The target is large ribosomal subunit protein uL5 from Aquifex aeolicus.

Target sequence: MSATETKYVPRLYKKYKEEVVPILQKKFNYKSPMQIPRLQKIVVNMGVGEAVQDIRQLERAVEDLRAITGQQPVITRARKSEAGFKLRKGMPIGCKVTLRKERMWDFLDKLISVALPRVKDFKGLSPRSFDGRGNYAFGIAEQIVFPEIDYDKVDRIRGMDIIINTTAETDEEAFWLLSLLGLPIRSM

Starting nanobody, numbered sequentially along the chain: QLQLVESGGGLVQAGGSMRLSCAASRNFFAPIMGWHRQAPGKQRELVAKIFSSLPSSADSVKGRFTISRDNTKNTVYLQMNSLKVEDTAVYYCAALIPLPPRVYWGQGTQVTVSS

Co-folded model of the target and the binder:
Amino acid sequence: MSATETKYVPRLYKKYKEEVVPILQKKFNYKSPMQIPRLQKIVVNMGVGEAVQDIRQLERAVEDLRAITGQQPVITRARKSEAGFKLRKGMPIGCKVTLRKERMWDFLDKLISVALPRVKDFKGLSPRSFDGRGNYAFGIAEQIVFPEIDYDKVDRIRGMDIIINTTAETDEEAFWLLSLLGLPIRSM
Amino acid sequence: QLQLVESGGGLVQAGGSMRLSCAASRNFFAPIMGWHRQAPGKQRELVAKIFSSLPSSADSVKGRFTISRDNTKNTVYLQMNSLKVEDTAVYYCAALIPLPPRVYWGQGTQVTVSS
Repeated sequence: MSATETKYVPRLYKKYKEEVVPILQKKFNYKSPMQIPRLQKIVVNMGVGEAVQDIRQLERAVEDLRAITGQQPVITRARKSEAGFKLRKGMPIGCKVTLRKERMWDFLDKLISVALPRVKDFKGLSPRSFDGRGNYAFGIAEQIVFPEIDYDKVDRIRGMDIIINTTAETDEEAFWLLSLLGLPIRSM
Repeated sequence: QLQLVESGGGLVQAGGSMRLSCAASRNFFAPIMGWHRQAPGKQRELVAKIFSSLPSSADSVKGRFTISRDNTKNTVYLQMNSLKVEDTAVYYCAALIPLPPRVYWGQGTQVTVSS
């Protein structure tokens, strides 16, 4: 007797389809399923200025980000000398990962359920971090809030930026989408 | 719509000290933050920057100005000691946000050093 093959469904994606979508449709009175906001991708970026003196710091950041996201990061580099900061073009400035589909949903769930609760003196995320087009971005000061990071083996505390791209057309729609998923954004 | 707000500027006597602060309107972690200044009739110049945890200062203020940051408050500071009349300028906070790459500027705060 062969085992039944089971397709993995991220817990938060199930919540999105079963709980969030109906609430959004009722609240915004969408005419078509295509109008209902969705998550597109999450970008996680770590800046590593210390790489100027010690390239191994960049390697450590890549290891941290890979552990946190389960995906190989790409190196980010300066495009030009930005605004008088005296950066050389091509200078490595950090690393990033772009998460989609299952990895995106699993990361978001971990961020909400594990990482954010570990932030010191956490008082909620700013409602003013939307870009006017339904996208949201914020920073995490210490990678140690993620469970994949072994505190006893940390060589340096590293911060990161998290950018959540959605299909929402307005910041209000995006606010409701993310808040209903459990992202702890303070009310205006 | 990241906004940077400087504070702490004003009038100070030569030889004195002053601390500038720059607070962000939202949580973020910019790999590079810094302070620039612009004296009347002169071009804006970088005074100090902090790249992740690595501070540096311009030669003109080396040993006198120290940049630091408090990531838990999303705040960057400029401690200015042994102030000189030539330090008189509008001081601007700046942050490089890498995705998409963009530099955000504060409105500026006036620092006036009297003899």

All structures and binding outcomes here are computed predictions, not measurements.

The first design carries p.Asn27Trp in CDR1, where the asparagine makes a backbone-to-backbone hydrogen bond with target Gly139. The predicted effect is negative, and the starting nanobody remains the incumbent. The variant cannot be placed reliably, so the cause is unclear.

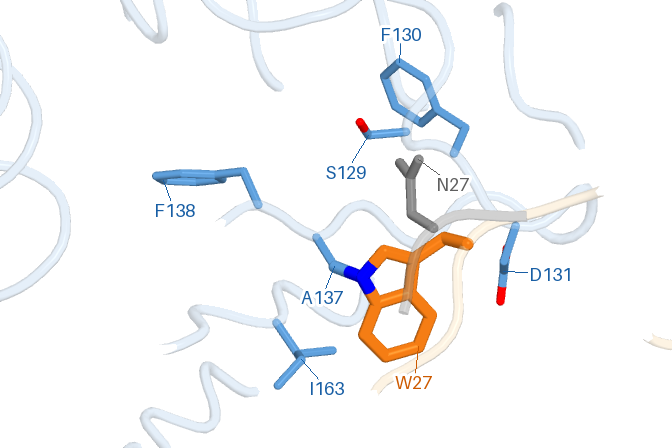
The p.Asn27Trp site with the old binder laid onto the new pose, showing the old side chain in gray, the new in orange and target residues, including Ser129, Ala137 and Phe138, in blue. These views use one predicted model apiece and draw its polar contacts as dashes; the text follows the consensus of the predictions, so the two can differ.

In CDR2, p.Lys49Met replaces a lysine that lies against target Phe85 and hydrogen-bonds to its backbone. The calculation disfavors it. No dependable structure emerges, though methionine's inability to donate that bond may contribute.

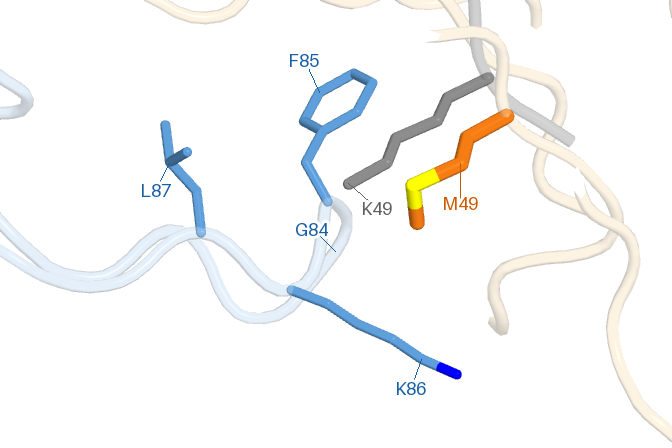
The p.Lys49Met replacement beside target Gly84, Phe85, Lys86 and Leu87.

The next design pairs p.Ser52Asn with p.Leu99Ile. Binder Ser52 hydrogen-bonds to the backbone of target Gly47, Val48 and Gly49, while Leu99 in CDR3 rests on target Asn45 and Lys96. The pair is predicted to diminish binding. Its pose is uncertain, and neither replacement can be blamed individually.

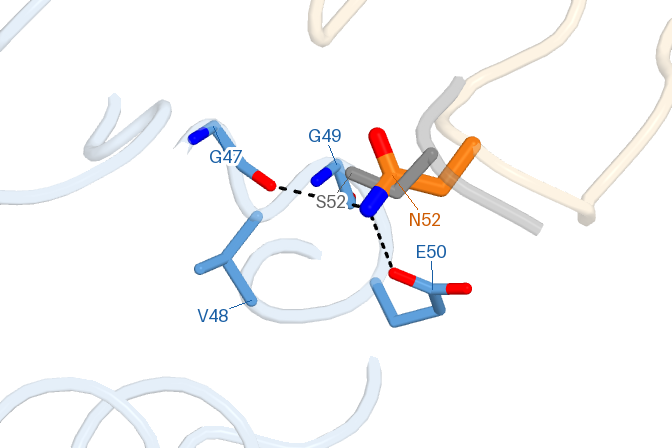
The p.Ser52Asn replacement near target Gly47 through Glu50.

Another design combines p.Asn27Ser, p.Phe29Tyr, p.Phe51Thr and p.Ser52Val. Binder Asn27 and Ser52 bond to the target backbone, Phe29 lies on target Gly159 and Met160, and Phe51 covers target Val48, Gly49, Val52 and Ile93. The set is predicted to destabilize the complex. Without a trustworthy pose, lost hydrophobic coverage at position 51 is only one possible reason.

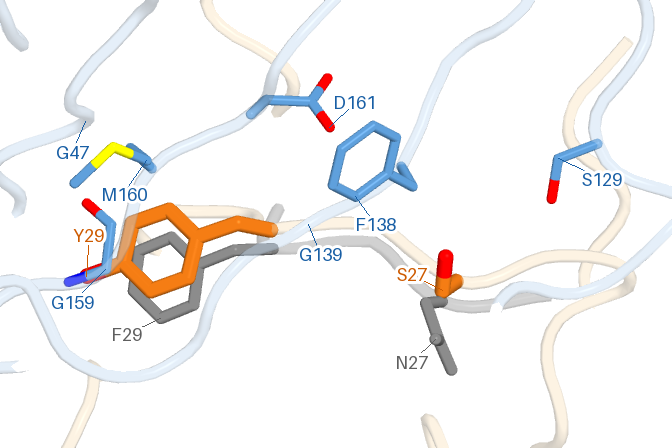
The p.Phe29Tyr and p.Asn27Ser replacements with target Gly139, Gly159, Met160 and Asp161.

Now consider p.Phe51Val, p.Ser52Asn, p.Ser53Gly and p.Pro101Gln. Binder Phe51 and Ser52 meet the target around Val48, Ser53 hydrogen-bonds to target Glu50 and Arg156, and Pro101 leans on target Arg79. The predicted effect is neutral, so the incumbent stays.

The pose shifts. Binder Asn52 bonds to the backbone of target Gly47 and Gly159, and Gln101 bonds to target Arg79, Lys80 and Glu82. These gains may offset the hydrogen bonds lost at binder positions 26, 27 and 53.

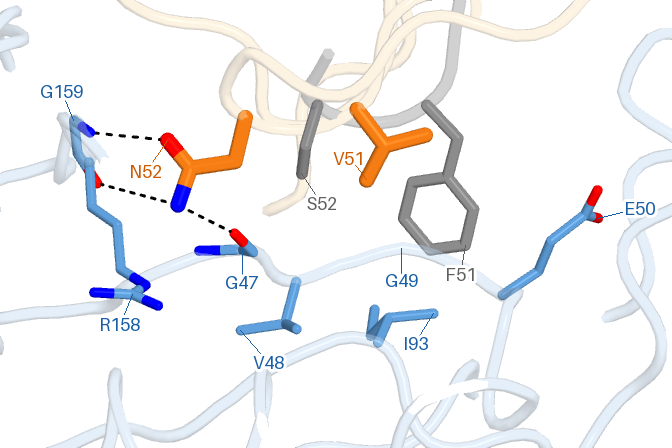
The p.Ser52Asn and p.Phe51Val replacements among target Gly47, Val48, Gly49, Arg158 and Gly159.

Taken alone, p.Phe29Tyr adds a hydroxyl to the CDR1 ring that rests on target Gly159 and Met160. It is predicted to boost binding, and this design becomes the incumbent. Tyrosine keeps that packing but loses a backbone hydrogen bond to target Asp161, and binder Ser52 lets go of target Val48. The contacts do not explain the gain.

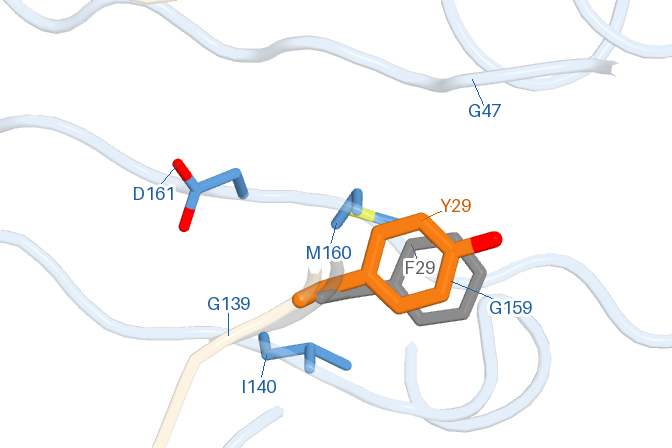
The p.Phe29Tyr replacement beside target Gly159, Met160 and Asp161.

On that background come p.Met33Thr, p.Leu96Phe and p.Pro98Ile. Binder Leu96 sits against target Glu82 and Phe85, whereas Met33 only grazes target Phe85 and Pro98 just reaches target Asn45. The combination is disfavored by the calculation.

Binder Thr33 stays marginal, Phe96 keeps only target Glu82, and Ile98 meets target Asn45, Asp161 and Ile163. CDR2 loses hydrogen bonds to target Gly49 and Glu50, suggesting that this particular combination unsettles the neighboring loop.

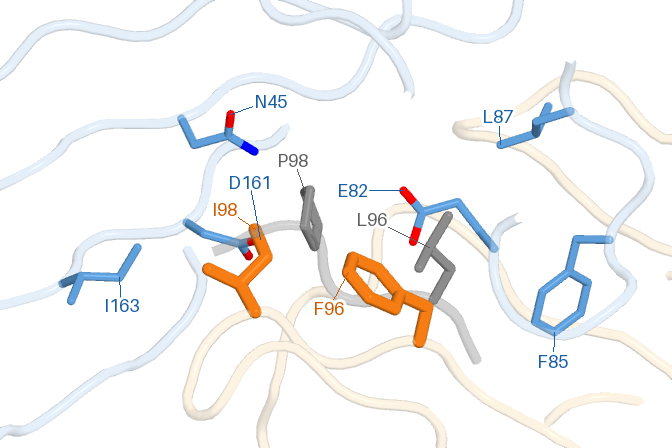
The p.Leu96Phe and p.Pro98Ile replacements with target Asn45, Glu82, Phe85 and Ile163.

The replacements p.Tyr29Trp, p.Phe51Tyr, p.Leu96Lys and p.Pro98His span all three binding loops. The original residues lie, in order, against target Met160, Ile93, Phe85 and, lightly, Asn45. The predicted effect is strongly negative. No reliable pose results; a charge beside target Phe85 or larger rings in fitted spaces could each be costly.

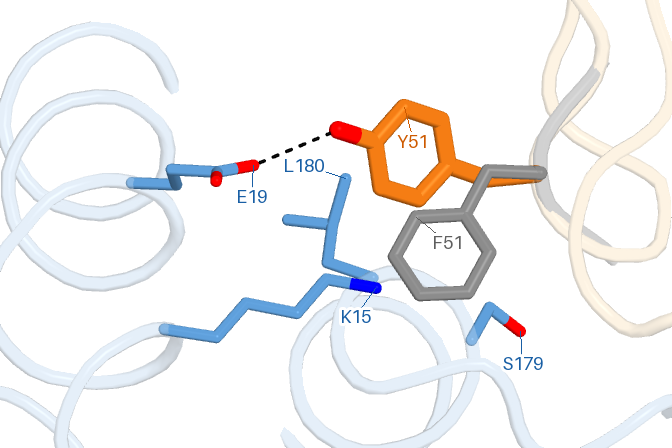
The p.Phe51Tyr site, with the old binder laid onto the new pose and target Lys15, Glu19, Ser179 and Leu180 drawn.

Next, p.Lys49Val, p.Ser52Lys and p.Leu99Tyr alter the lysine bonded to target Phe85, the serine bonded to target Gly47 and Gly49, and the leucine on target Asn45 and Lys96. Together they are predicted to diminish binding greatly. The geometry is unresolved, although a long lysine plausibly fits poorly where serine approaches the target backbone.

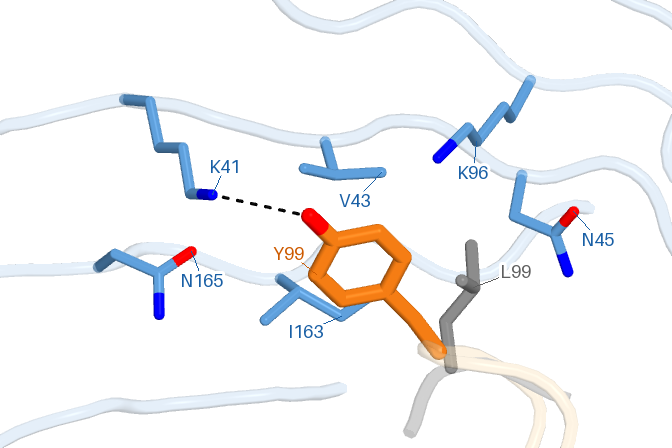
The p.Leu99Tyr replacement near target Val43, Asn45, Lys96 and Ile163.

A further design makes p.Phe28Thr, p.Ile32Trp and p.Ile97His. Binder Ile32 nestles against target Phe85 and Leu87, while Phe28 and Ile97 merely brush target Gly139 and Asp161, respectively. The calculation strongly disfavors it. Crowding by tryptophan is a reasonable guess, but there is no credible pose to check it against.

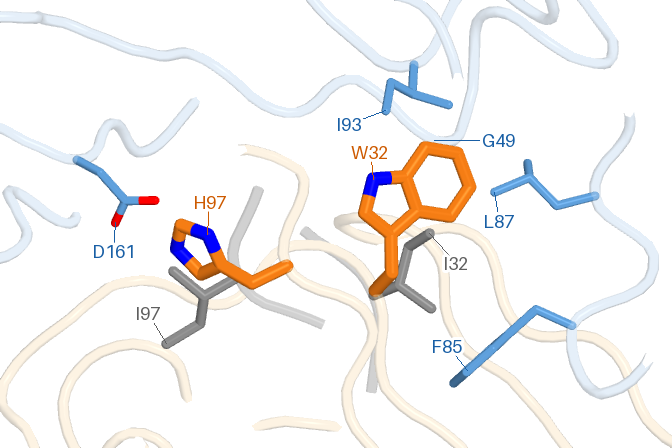
The p.Ile32Trp and p.Ile97His replacements with target Phe85, Leu87, Ile93 and Asp161.

Take next p.Pro31His, p.Leu96Phe and p.Pro101Gln. Binder Pro31 skims target Gly47, Leu96 contacts target Glu82 and Phe85, and Pro101 contacts target Arg79. This design is predicted to stabilize the complex, and all three replacements enter the incumbent.

Binder Phe96 keeps leucine's partners and adds target Leu87 and Ile93. Binder Gln101 hydrogen-bonds to the backbone of target Arg77 and Arg79, while His31 has only slight contact with target Asp161. A broader hydrophobic surface and an amide that reaches exposed backbone may both help. However, Phe96 and Gln101 each appear earlier in designs that bring no gain, so context seems to matter.

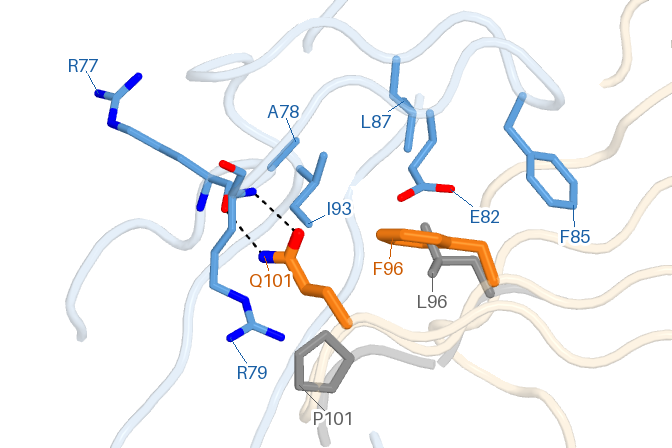
The p.Leu96Phe and p.Pro101Gln replacements with target Arg77, Arg79, Phe85, Leu87 and Ile93.

The following design adds p.Phe28Leu, p.Met33Thr, p.Pro55Thr and p.Pro98Ile. Binder Phe28 and Pro55 have no persistent partner, Met33 grazes target Phe85, and Pro98 grazes target Asn45 and Ile93. The predicted effect is positive, and all four are carried forward.

Binder Ile98 now sits against target Ile93, taking over a contact from binder Phe96, while the other three remain peripheral. Elsewhere, binder Arg26 forms a salt bridge with target Asp161, so the benefit may be partly indirect. Notice that Thr33, Phe96 and Ile98, disfavored together earlier, now all belong to the incumbent.

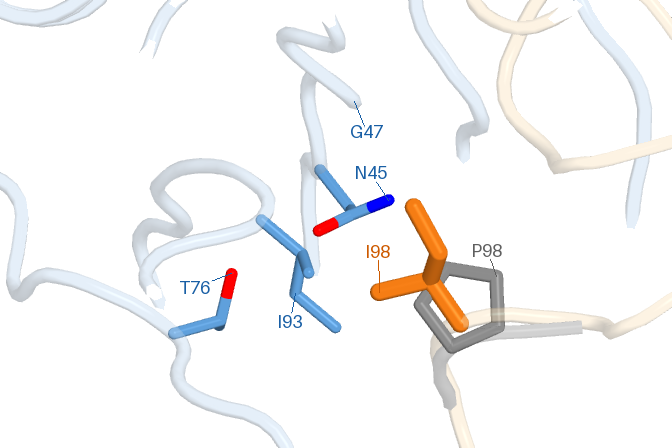
The p.Pro98Ile replacement among target Asn45, Gly47, Thr76 and Ile93.

Now come p.Asn27His, p.Lys49Ser, p.Phe51Met and p.Leu99Ile. Binder Asn27 contacts target Gly139 and Asp161, Lys49 bonds to target Phe85, Phe51 covers target Gly47 through Gly49 and Ile93, and Leu99 meets target Asn45, Lys96 and Ile163. Predicted binding is essentially unchanged, and the incumbent stands.

Binder Ile99 preserves leucine's contacts and Met51 keeps most of the ring's. Binder Ser49 loses touch with the target, but His27 adds target Phe138 and a bond to the Gly139 backbone, perhaps compensating.

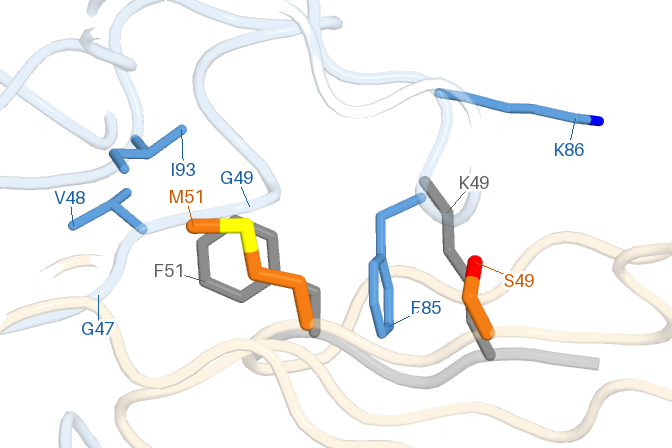
The p.Phe51Met and p.Lys49Ser replacements with target Gly47, Gly49, Phe85 and Ile93.

Another set comprises p.Tyr29Phe, p.His31Asn, p.Phe51Val and p.Ser52Asn. Binder Tyr29 by now hydrogen-bonds to the backbone of target Gly139 through Ala141, His31 bonds to target Asp161, and Phe51 and Ser52 hold the target segment Gly47 through Gly49. The calculation shows no clear preference, and none is retained.

Binder Phe29 keeps only target Ala141 and Val51 only target Gly47 and Val48, while Asn31 preserves the bond to target Asp161. New bonds from binder Asn52 to target Gly159 and from binder Ala30 to target Gly47 may balance the losses.

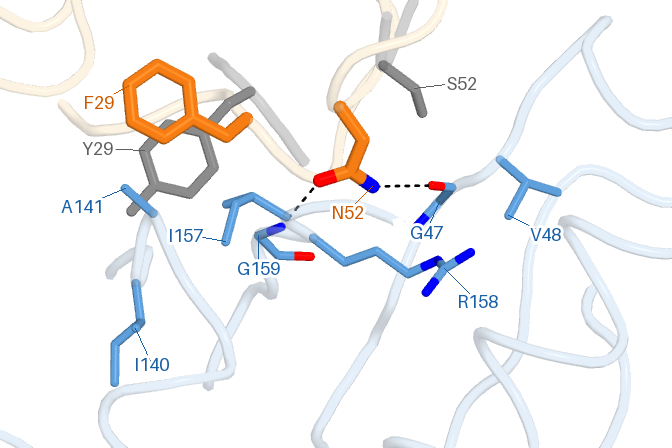
The p.Tyr29Phe and p.Ser52Asn replacements near target Gly47, Ala141, Arg158 and Gly159.

The single replacement p.Lys49Ala trims away the side chain that bonds to the backbone of target Phe85. It is predicted to destabilize the complex. Alanine makes no lasting target contact, and binder Tyr29 moves from target Ile140 and Ala141 toward Ile157 and Arg158. Losing the lysine's contact without adequate compensation is a likely cause.

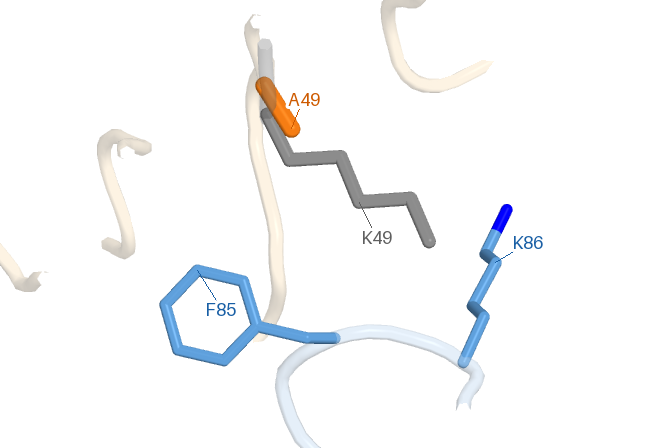
The p.Lys49Ala replacement opposite target Phe85 and Lys86.

The pair p.Lys49Ile and p.Ala95Met changes that same lysine, bonded to target Phe85, and a CDR3 alanine at the fringe of that target residue. The calculation favors this design, which becomes the incumbent.

Binder Ile49 lies against target Phe85 and Lys86, while Met95 remains marginal. Farther away, binder Leu28 settles onto target Ala137 and Phe138, and the Arg26 salt bridge disappears. Nonpolar packing may substitute for lysine's hydrogen bond. Yet methionine alone and valine in combination are disfavored at position 49 on earlier backgrounds, so hydrophobicity seems insufficient, and Met95 may share the credit.

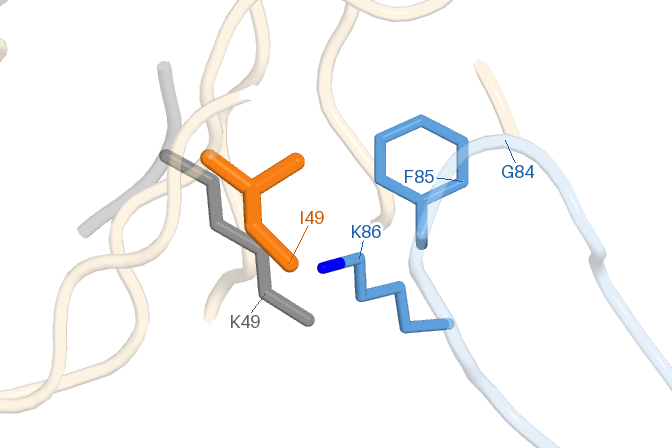
The p.Lys49Ile replacement beside target Gly84, Phe85 and Lys86.

This incumbent is the best design overall and is predicted to bind far better than the start. It carries p.Phe28Leu, p.Phe29Tyr, p.Pro31His, p.Met33Thr, p.Lys49Ile, p.Pro55Thr, p.Ala95Met, p.Leu96Phe, p.Pro98Ile and p.Pro101Gln.

Final sequence: QLQLVESGGGLVQAGGSMRLSCAASRNLYAHITGWHRQAPGKQRELVAIIFSSLTSSADSVKGRFTISRDNTKNTVYLQMNSLKVEDTAVYYCAMFIILPQRVYWGQGTQVTVSS

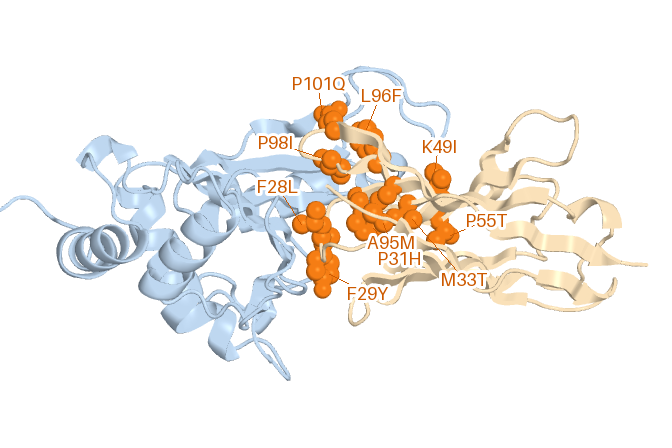
The whole final complex, with the target pale blue, the binder pale orange and side chains that differ from the start as orange spheres.

Against this target, the predictions favor nonpolar side chains around target Phe85 and Leu87, supplied by binder Ile32, Ile49, Phe96 and Val103. Binder Phe51 and Ile98 extend that surface over target Ile93, and an aliphatic residue at binder position 99 suits target Asn45 and Lys96.

The favored designs also offer hydrogen bonds to exposed backbone: binder Ser52 to target Gly47 and Gly49, Gln101 to target Arg77 and Arg79, and the Asn27 main chain to target Gly139. Binder Ser53 adds bonds to target Glu50 and Arg156. Tyrosine at binder position 29, lying against target Gly139 through Ala141 and Gly159, is the only replacement shown to be favored on its own.

The predictions argue against tryptophan at binder position 27 and against methionine or alanine as lone replacements at 49. With less certainty, because these occur only in combinations, they also favor avoiding tryptophan at 29 or 32, tyrosine at 51 or 99, and lysine at 52 or 96.